# Side-chain substitutions in an antibody Fv directed at ribosomal protein bL9

The target is bL9, a protein of the large ribosomal subunit, from Spirochaetota.

Target sequence: MKVILLENVVGLGKAGDIKNVADGYARNYLIPKKLAEVATRKKEEQLKLLSKKLAEKAKKFYENALSMKESLEREEIEIKVKAGEEGKLFGSVTNSDVARVLKEKGFDIDKRRILLDPVKLLGEYTVKIKLDEGVVASIKLKVTQE

Starting Fv: VH: QVQLQESGPGLVKPSETLSLTCTVSGFSISLYQLHWVRQAPGKGLEWLGVIYSNEIRNYNTPFTSRLTISVDTSKNQFSLKLSSVTAADTAVYYCAREENYSLDHWGQGTLVTVSS VL: EIVLTQSPDFQSVTPKEKVTITCRASQSVLSLLHWYQQKPDQSPKLLIKHASTLQSGIPSRFSGSGSGTDFTLTINSLEAEDAATYYCQQSYPRPYTFGQGTKLEIK

Predicted structure:
Amino acid sequence: MKVILLENVVGLGKAGDIKNVADGYARNYLIPKKLAEVATRKKEEQLKLLSKKLAEKAKKFYENALSMKESLEREEIEIKVKAGEEGKLFGSVTNSDVARVLKEKGFDIDKRRILLDPVKLLGEYTVKIKLDEGVVASIKLKVTQE
Amino acid sequence: QVQLQESGPGLVKPSETLSLTCTVSGFSISLYQLHWVRQAPGKGLEWLGVIYSNEIRNYNTPFTSRLTISVDTSKNQFSLKLSSVTAADTAVYYCAREENYSLDHWGQGTLVTVSS
Amino acid sequence: EIVLTQSPDFQSVTPKEKVTITCRASQSVLSLLHWYQQKPDQSPKLLIKHASTLQSGIPSRFSGSGSGTDFTLTINSLEAEDAATYYCQQSYPRPYTFGQGTKLEIK
Repeated sequence: MKVILLENVVGLGKAGDIKNVADGYARNYLIPKKLAEVATRKKEEQLKLLSKKLAEKAKKFYENALSMKESLEREEIEIKVKAGEEGKLFGSVTNSDVARVLKEKGFDIDKRRILLDPVKLLGEYTVKIKLDEGVVASIKLKVTQE
Repeated sequence: QVQLQESGPGLVKPSETLSLTCTVSGFSISLYQLHWVRQAPGKGLEWLGVIYSNEIRNYNTPFTSRLTISVDTSKNQFSLKLSSVTAADTAVYYCAREENYSLDHWGQGTLVTVSS
Repeated sequence: EIVLTQSPDFQSVTPKEKVTITCRASQSVLSLLHWYQQKPDQSPKLLIKHASTLQSGIPSRFSGSGSGTDFTLTINSLEAEDAATYYCQQSYPRPYTFGQGTKLEIK
């Protein structure tokens, strides 16, 4: 018997899955307990359409994220700071500082998307920016003596 | 069918804020990059900026301190605010949708005049 | 920022002639160069995307070619309705920029 899971069922699948199960398992356990319903052809077609729409939506988000990645990756940013012996900063350069400089370059990005451990030495660093759909942009950061 | 429509005041005083809304239909704004472009009378096209569905924004360099683009997905609208306007900001303002790196649909445009 | 320079700025043309408009980029824009038509008192309309791909609903007399820095819009047999201003626009990189425009008039 083909059924659609209404809830997560350990050892069988997740809510929304279509599974073939023994008739007795469906009729005597899954359906009475409201863990599944009979998979009609109409219901299967509805689920296939929904799955296709969700995949199309995810593809759009991914393409948009790739476009933003390309725009960001053309940028190089420089932050001039005071440093002491052996290039040690008196403070640190953080993702808040990067967000500020990116905004001056026309990119208004929430600092929580910016992955950078606090920088305590002069040098060159790679800053990662989380975008949608697992896309990550990499930007060169130069921390230099003012 | 895909449609974009600009709306807002046609006259703005110098030093005040220009505010426009683009209302869209026939597509979900959460799935597209959304742009503002302007055209001064008798002049060429000038790109102002873009907003993404994740609300990251990118502005043309001359406008970074004055321009804000916002989105309201529940109303299928996005908006433009340009602060501290002068006569140089007099233009027809267009909203546009990006599909695959091109601006495939445009609003009809709205003239905004900056005058005392 | 990328400067797009169109040529010519203006051209008066006879119907059924072949028209060529060029767009030169100050740096490579790969194939991310698009062409728009703007008739008087109308919004721009996308004609050609990605240098050479004809937008749906655009007559086949329009074509585009080029890559990198040099691009061409061609109208193979001009019609009276093609009187407009034509813009190239690049989407690689940001900020997006437009050419200054080429105005076509009918003799």

The site comprises a largely helical stretch from Lys57 to Glu75, a helix-and-loop segment from Lys103 to Arg113, and the strand residues Leu131 and Asp132. Target residues carry no prefix, while H: and L: mark the binder's heavy and light chains, each numbered sequentially. All structures and binding outcomes here are predictions, with no experimental measurement behind them. The starting design, which has no reliably modelled pose, is the initial running best.

(1) Relative to the running best, the variant combining H:isoleucine 56 to valine and H:arginine 57 to threonine probably binds worse. Both substitutions shorten CDR-H2 side chains, but neither design is placed with confidence, so contacts cannot explain the decline.

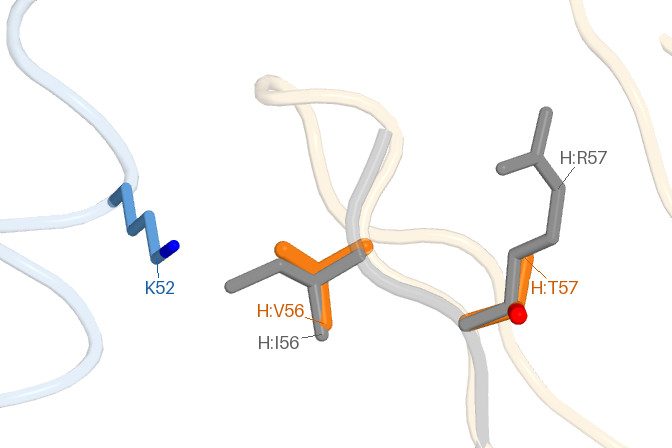
H:Ile56 to valine and H:Arg57 to threonine near Lys52, with the old binder laid onto the new pose (old side chains gray, new orange, target residues blue). Here and below, any dashes link polar atoms that lie close in one sampled model; the text goes by what most predictions agree on, which may be fewer bonds.

(2) The variant with H:leucine 31 to glutamate and L:proline 93 to asparagine is set against the running best, and its predicted binding is far superior. A credible pose emerges. In CDR-H1, H:Glu31 lies against Lys57, Lys60 and Phe61 and makes a backbone hydrogen bond to Asn64, while L:Asn93 in CDR-L3 only grazes Arg74. A carboxylate plausibly suits the two lysines, although the contributions of the substitutions are not separated. Both are carried forward.

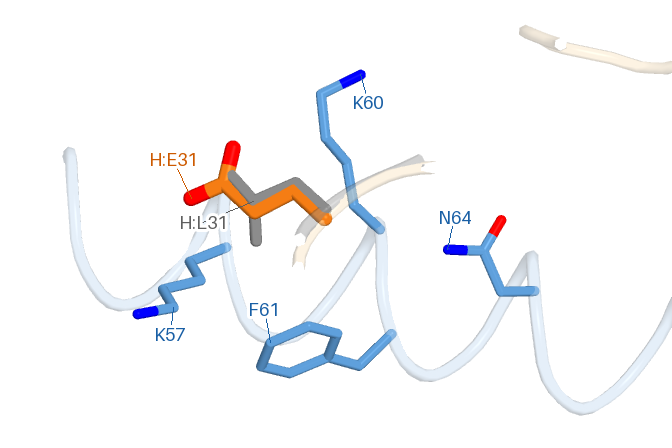
H:Leu31 to glutamate, with Lys57, Lys60, Phe61 and Asn64.

(3) For H:asparagine 54 to phenylalanine with L:arginine 94 to tyrosine, the computed call is better binding. In CDR-H2, H:Asn54 rests against Arg113 and Asp132, whereas phenylalanine reaches Asn64, Ala65, Met68, Leu131 and Asp132 and makes a backbone hydrogen bond to Arg113. The ring appears to cover a partly nonpolar patch between helix and strand. L:Arg94 merely brushes Ser67, Ser71 and Phe107, but tyrosine settles against the latter two. Elsewhere, H:Glu31 gains a salt bridge to Lys57 and H:Tyr52 a hydrogen bond to Ser67, while H:Asn58 loses contacts with Gly106 and Phe107. The pair is retained and shares the credit.

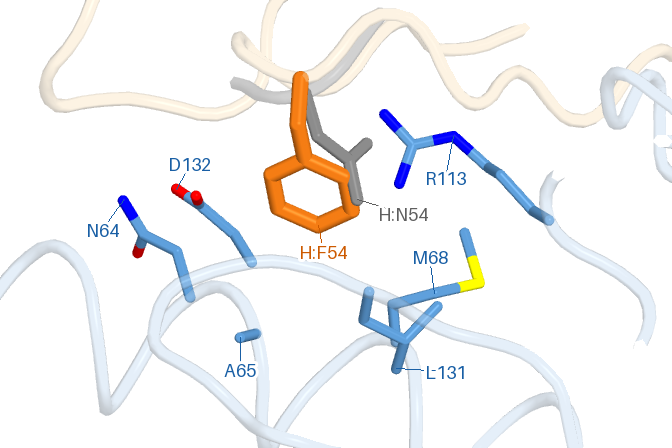
H:Asn54 to phenylalanine, with Asn64, Ala65, Met68, Arg113, Leu131 and Asp132.

(4) With H:tyrosine 52 to leucine and H:isoleucine 56 to histidine, the running best is expected to become a far weaker binder. H:Tyr52 contacts Asn64 and Met68 and hydrogen-bonds to Ser67, and H:Ile56 sits against Met68, Ile109 and Arg113. The variant has no dependable pose. Losing the phenol, placing a polar ring among nonpolar neighbours, or both may be responsible.

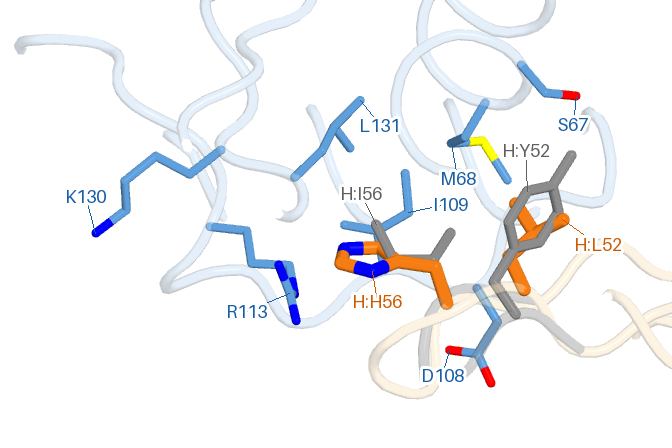
H:Tyr52 to leucine and H:Ile56 to histidine, laid onto the earlier design's pose near Ser67, Met68, Ile109 and Arg113.

(5) Combining H:serine 30 to alanine with H:isoleucine 56 to leucine is predicted to strongly disfavor complex formation. H:Ser30 only skims Phe61 and Asn64, whereas H:Ile56 is well packed, and the variant can no longer be placed reliably. Leucine preserves size and hydrophobicity, so branching may matter, but an effect of the lost serine hydroxyl cannot be excluded.

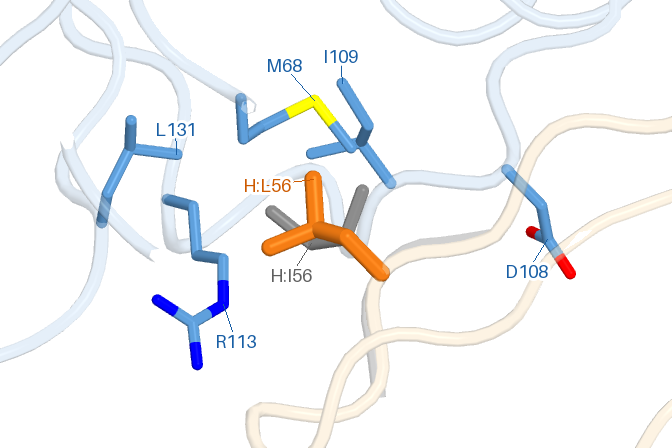
H:Ile56 to leucine, with Met68, Asp108, Ile109, Arg113 and Leu131.

(6) Relative to the running best, the H:tyrosine 101 to phenylalanine variant is predicted to bind far worse. This CDR-H3 tyrosine hydrogen-bonds to Glu70, while phenylalanine makes only marginal contact with Ser67. Since only the hydroxyl is removed, its bond to the carboplate-like acceptor of the Glu70 side chain is the likely source of the difference.

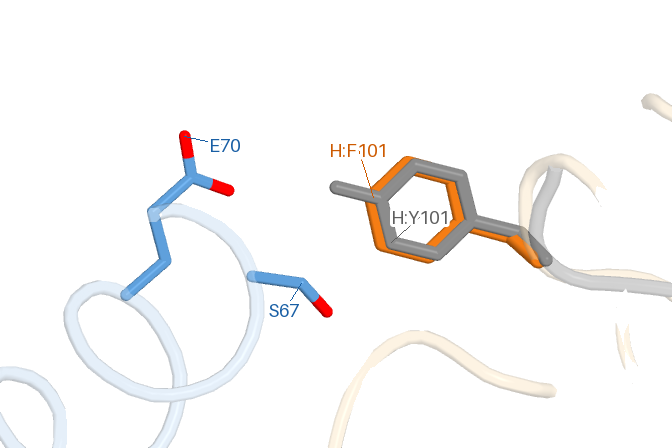
H:Tyr101 to phenylalanine, with Ser67 and Glu70.

(7) Set against the running best, H:glutamine 33 to serine gives far inferior modelled binding. The CDR-H1 glutamine leans on Asn64, and with serine no trustworthy pose remains. Serine is also polar but may be too short to reach the helix.

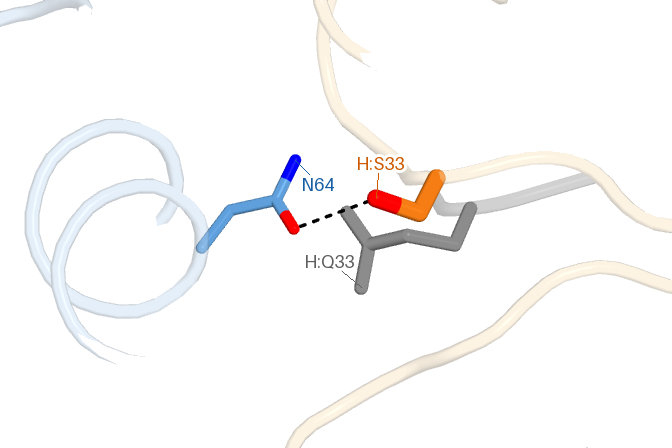
H:Gln33 to serine, with Asn64.

(8) For H:arginine 57 to threonine, the computed call is much worse binding. The main-chain hydrogen bond with Asp108 survives, but packing against that residue disappears, and H:Glu31 loses its bonds to Lys57 and Asn64. New contacts from H:Gln33 and H:Tyr52 do not compensate. A long, cationic side chain seems better matched to the aspartate.

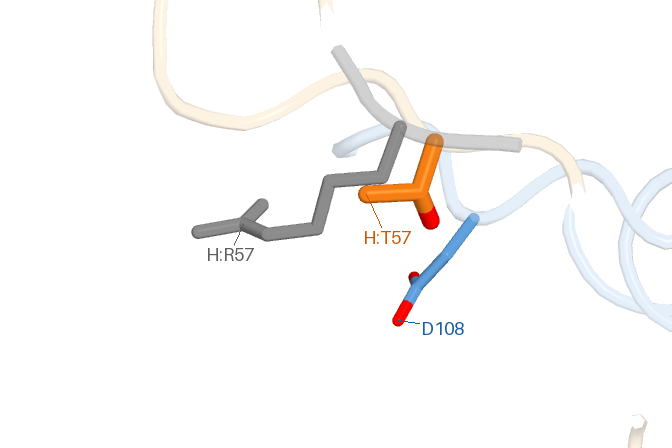
H:Arg57 to threonine, with Asp108.

(9) As a variant of the running best, H:glutamate 98 to leucine is a stronger predicted binder and is carried forward. Neither residue at this CDR-H3 position makes lasting contact with the target, so direct contacts do not explain the gain. H:Gln33 exchanges packing on Asn64 for a hydrogen bond to Ser67, and H:Tyr101 now also rests on Ser67. Replacing the charge may help these residues settle against the helix.

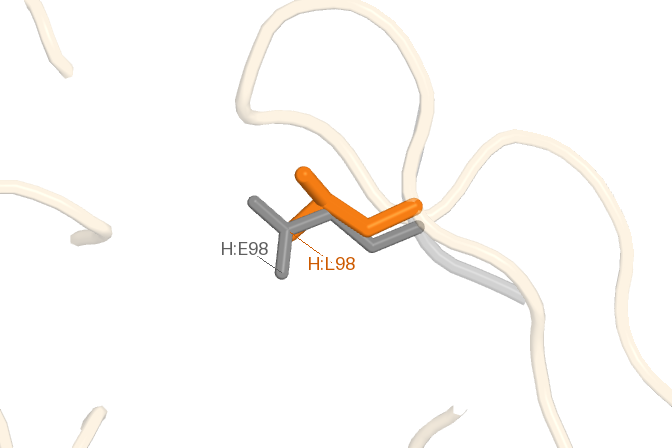
H:Glu98 to leucine, with no target residue close enough to draw.

(10) H:glutamate 31 to tryptophan is expected to disfavor complex formation. Tryptophan keeps the contacts with Lys57, Lys60, Phe61 and Asn64 and adds Glu56. However, the hydrogen bonds from H:Tyr32 to Lys60 and from H:Gln33 and H:Tyr52 to Ser67 are lost. The extra surface apparently does not repay the missing charge and the disturbed neighbours.

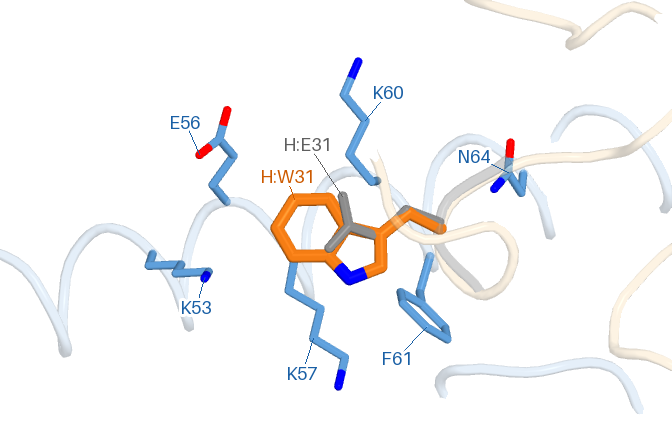
H:Glu31 to tryptophan, with Lys53, Glu56, Lys57, Lys60, Phe61 and Asn64.

(11) Relative to the running best, the H:tyrosine 59 to arginine variant is predicted to bind much worse. This CDR-H2 position keeps its main-chain bond with Gly106 but no longer lies against Lys103 and Asp108, and H:Tyr32 loses its bond to Lys60. A flexible cation is presumably a poor replacement for a flat ring beside a lysine.

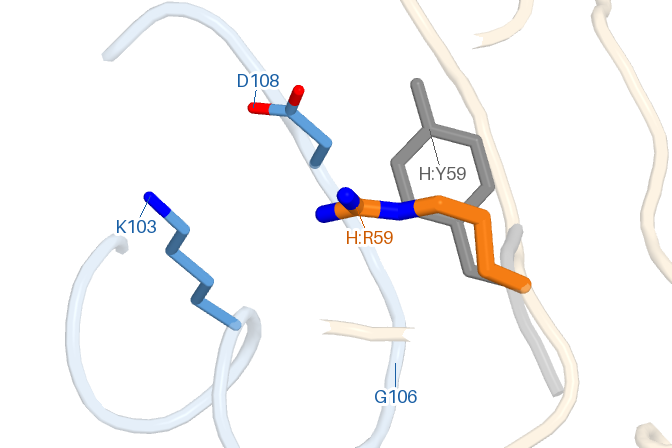
H:Tyr59 to arginine, with Lys103, Gly106 and Asp108.

(12) When H:serine 30 to asparagine and H:isoleucine 56 to phenylalanine are set together against the running best, computed binding is far inferior. H:Ser30 by now packs against Phe61, which asparagine scarcely reaches. H:Phe56 keeps Ile109 and Arg113 but trades Met68 for Leu131. H:Tyr52 loses its bond to Ser67 and H:Phe54 leaves Asn64 and Ala65, suggesting that the added ring crowds the loop. New links from H:Ser53 to Asp132 and H:Glu55 to Arg113 do not rescue the variant.

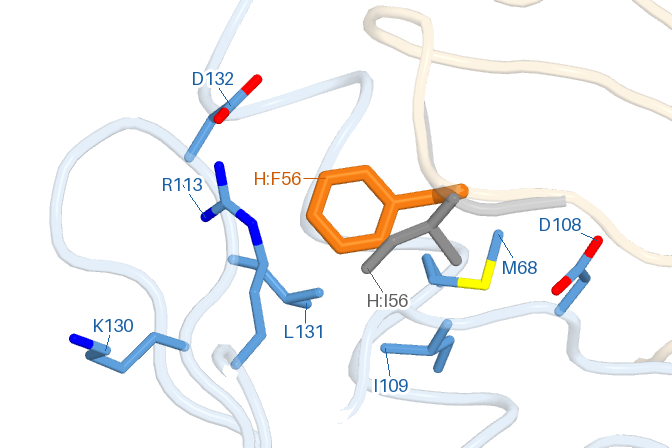
H:Ile56 to phenylalanine, with Met68, Ile109, Arg113, Leu131 and Asp132.

(13) For H:glutamate 31 to leucine with H:isoleucine 56 to methionine, the predicted call is far worse binding. Leucine reproduces the glutamate's contacts without its charge, and methionine keeps Met68 and Arg113 but exchanges Ile109 for Leu131. H:Phe54 loses Leu131 and H:Tyr32 its bond to Lys60, although H:Arg57 gains a salt bridge to Asp108. Either the lost charge or the altered packing could account for the result.

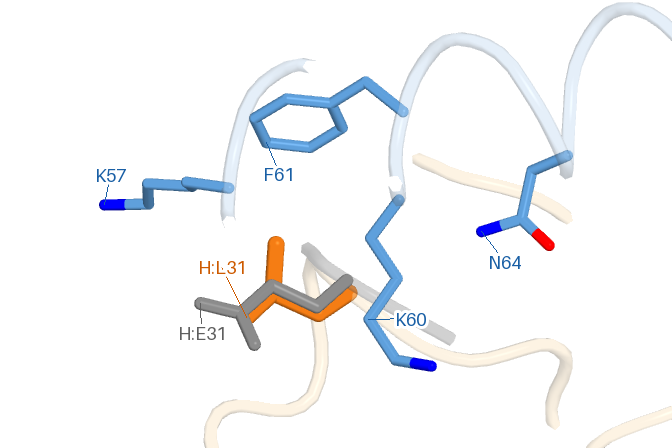
H:Glu31 to leucine, with Lys57, Lys60, Phe61 and Asn64.

(14) With H:serine 30 to aspartate and H:arginine 57 to threonine, the running best becomes a much weaker binder in the model. Aspartate retains the Phe61 contact and adds a salt bridge to Lys57. Threonine again keeps only the main-chain bond to Asp108, while H:Phe54 parts from Leu131 and H:Tyr59 from Lys103. Given variant 8, threonine may suffice to explain the decline, and the effect of aspartate alone is unknown.

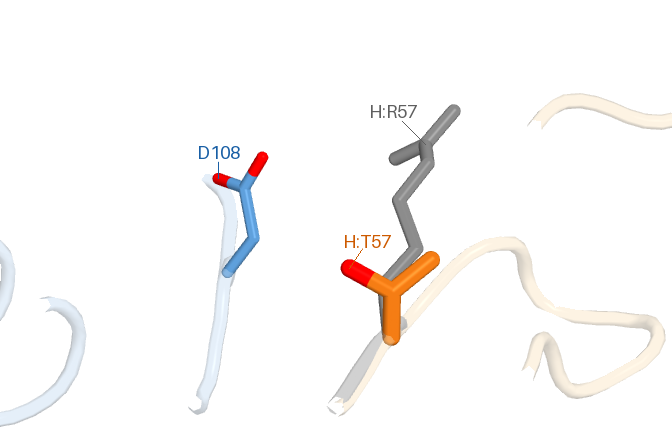
H:Arg57 to threonine, with Asp108.

(15) H:tyrosine 59 to phenylalanine is predicted to strongly disfavor complex formation. As with arginine, the main-chain bond to Gly106 persists while packing against Lys103 and Asp108 is lost. An aromatic ring alone thus seems insufficient, and the hydroxyl may help seat it between these charged residues.

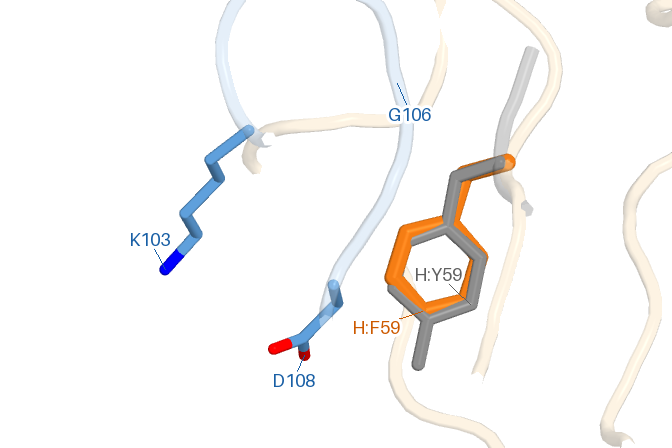
H:Tyr59 to phenylalanine, with Lys103, Gly106 and Asp108.

(16) Relative to the running best, the variant pairing H:tyrosine 101 to phenylalanine with L:tyrosine 92 to threonine is expected to bind far worse. H:Phe101 stays against Ser67 but cannot bond to Glu70. In CDR-L3, L:Tyr92 lies along Arg74 and makes a backbone hydrogen bond to it, whereas threonine hardly meets it. The outcome agrees with variant 6, leaving the separate cost of the light-chain substitution unresolved.

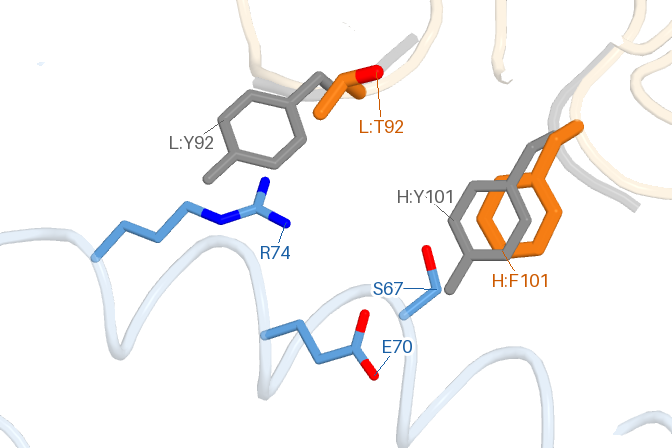
H:Tyr101 to phenylalanine and L:Tyr92 to threonine, with Ser67, Glu70 and Arg74.

(17) The L:tyrosine 94 to leucine variant is set against the running best, and its predicted binding is far inferior. Leucine still touches Ser71 and Phe107, so the local contacts do not explain so large a drop. Elsewhere, H:Tyr52 loses its bond to Ser67 and H:Asn58 gains one to the Gly106 backbone. A broad aromatic surface may fit Phe107 better than a branched aliphatic one.

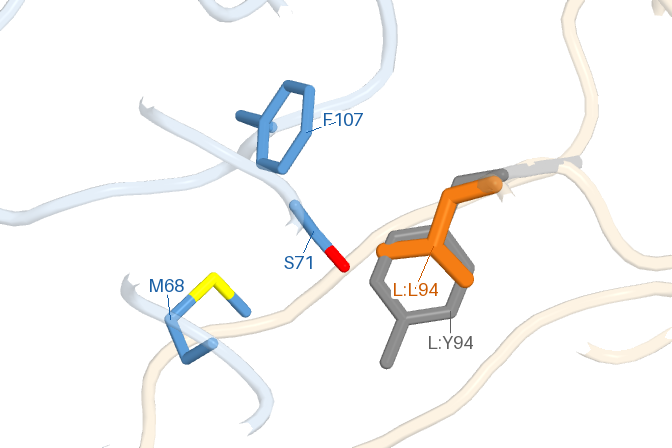
L:Tyr94 to leucine, with Met68, Ser71 and Phe107.

The best design overall is variant 9, which carries H:Glu31, H:Phe54, H:Leu98, L:Asn93 and L:Tyr94. It has a confidently modelled interface and is predicted to bind far better than the starting design.

Final Fv: VH: QVQLQESGPGLVKPSETLSLTCTVSGFSISEYQLHWVRQAPGKGLEWLGVIYSFEIRNYNTPFTSRLTISVDTSKNQFSLKLSSVTAADTAVYYCARLENYSLDHWGQGTLVTVSS VL: EIVLTQSPDFQSVTPKEKVTITCRASQSVLSLLHWYQQKPDQSPKLLIKHASTLQSGIPSRFSGSGSGTDFTLTINSLEAEDAATYYCQQSYNYPYTFGQGTKLEIK

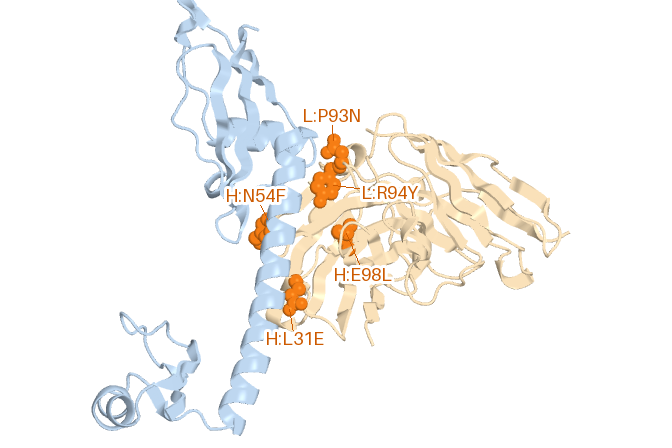
The final complex, with the target pale blue, the binder pale orange and the side chains that differ from the start as orange spheres.

Along the target's helical stretch, the predictions favor an acidic H:Glu31 beside Lys57 and Lys60, hydrogen bonds from H:Gln33 and H:Tyr52 to Ser67, and the hydroxyl of H:Tyr101 at Glu70. Around Met68 they favor aromatic H:Phe54 with β-branched H:Ile56, although neither position is varied alone. The segment from Lys103 to Asp108 is best served by a long, basic H:Arg57 and a complete tyrosine at H:59. In the light chain, L:Tyr92 meets Arg74, and tyrosine is preferred at L:94 against Ser71 and Phe107. Away from direct contact, leucine is favored over glutamate at H:98.

The predictions argue against removing the hydroxyls of H:Tyr59 or H:Tyr101, shortening H:Gln33 or H:Arg57, and placing tryptophan at H:31 or leucine at L:94. Every variant that replaces H:Ile56 also fares worse. An added salt bridge or a larger side chain brings no predicted gain in the variants where established packing and hydrogen bonds give way.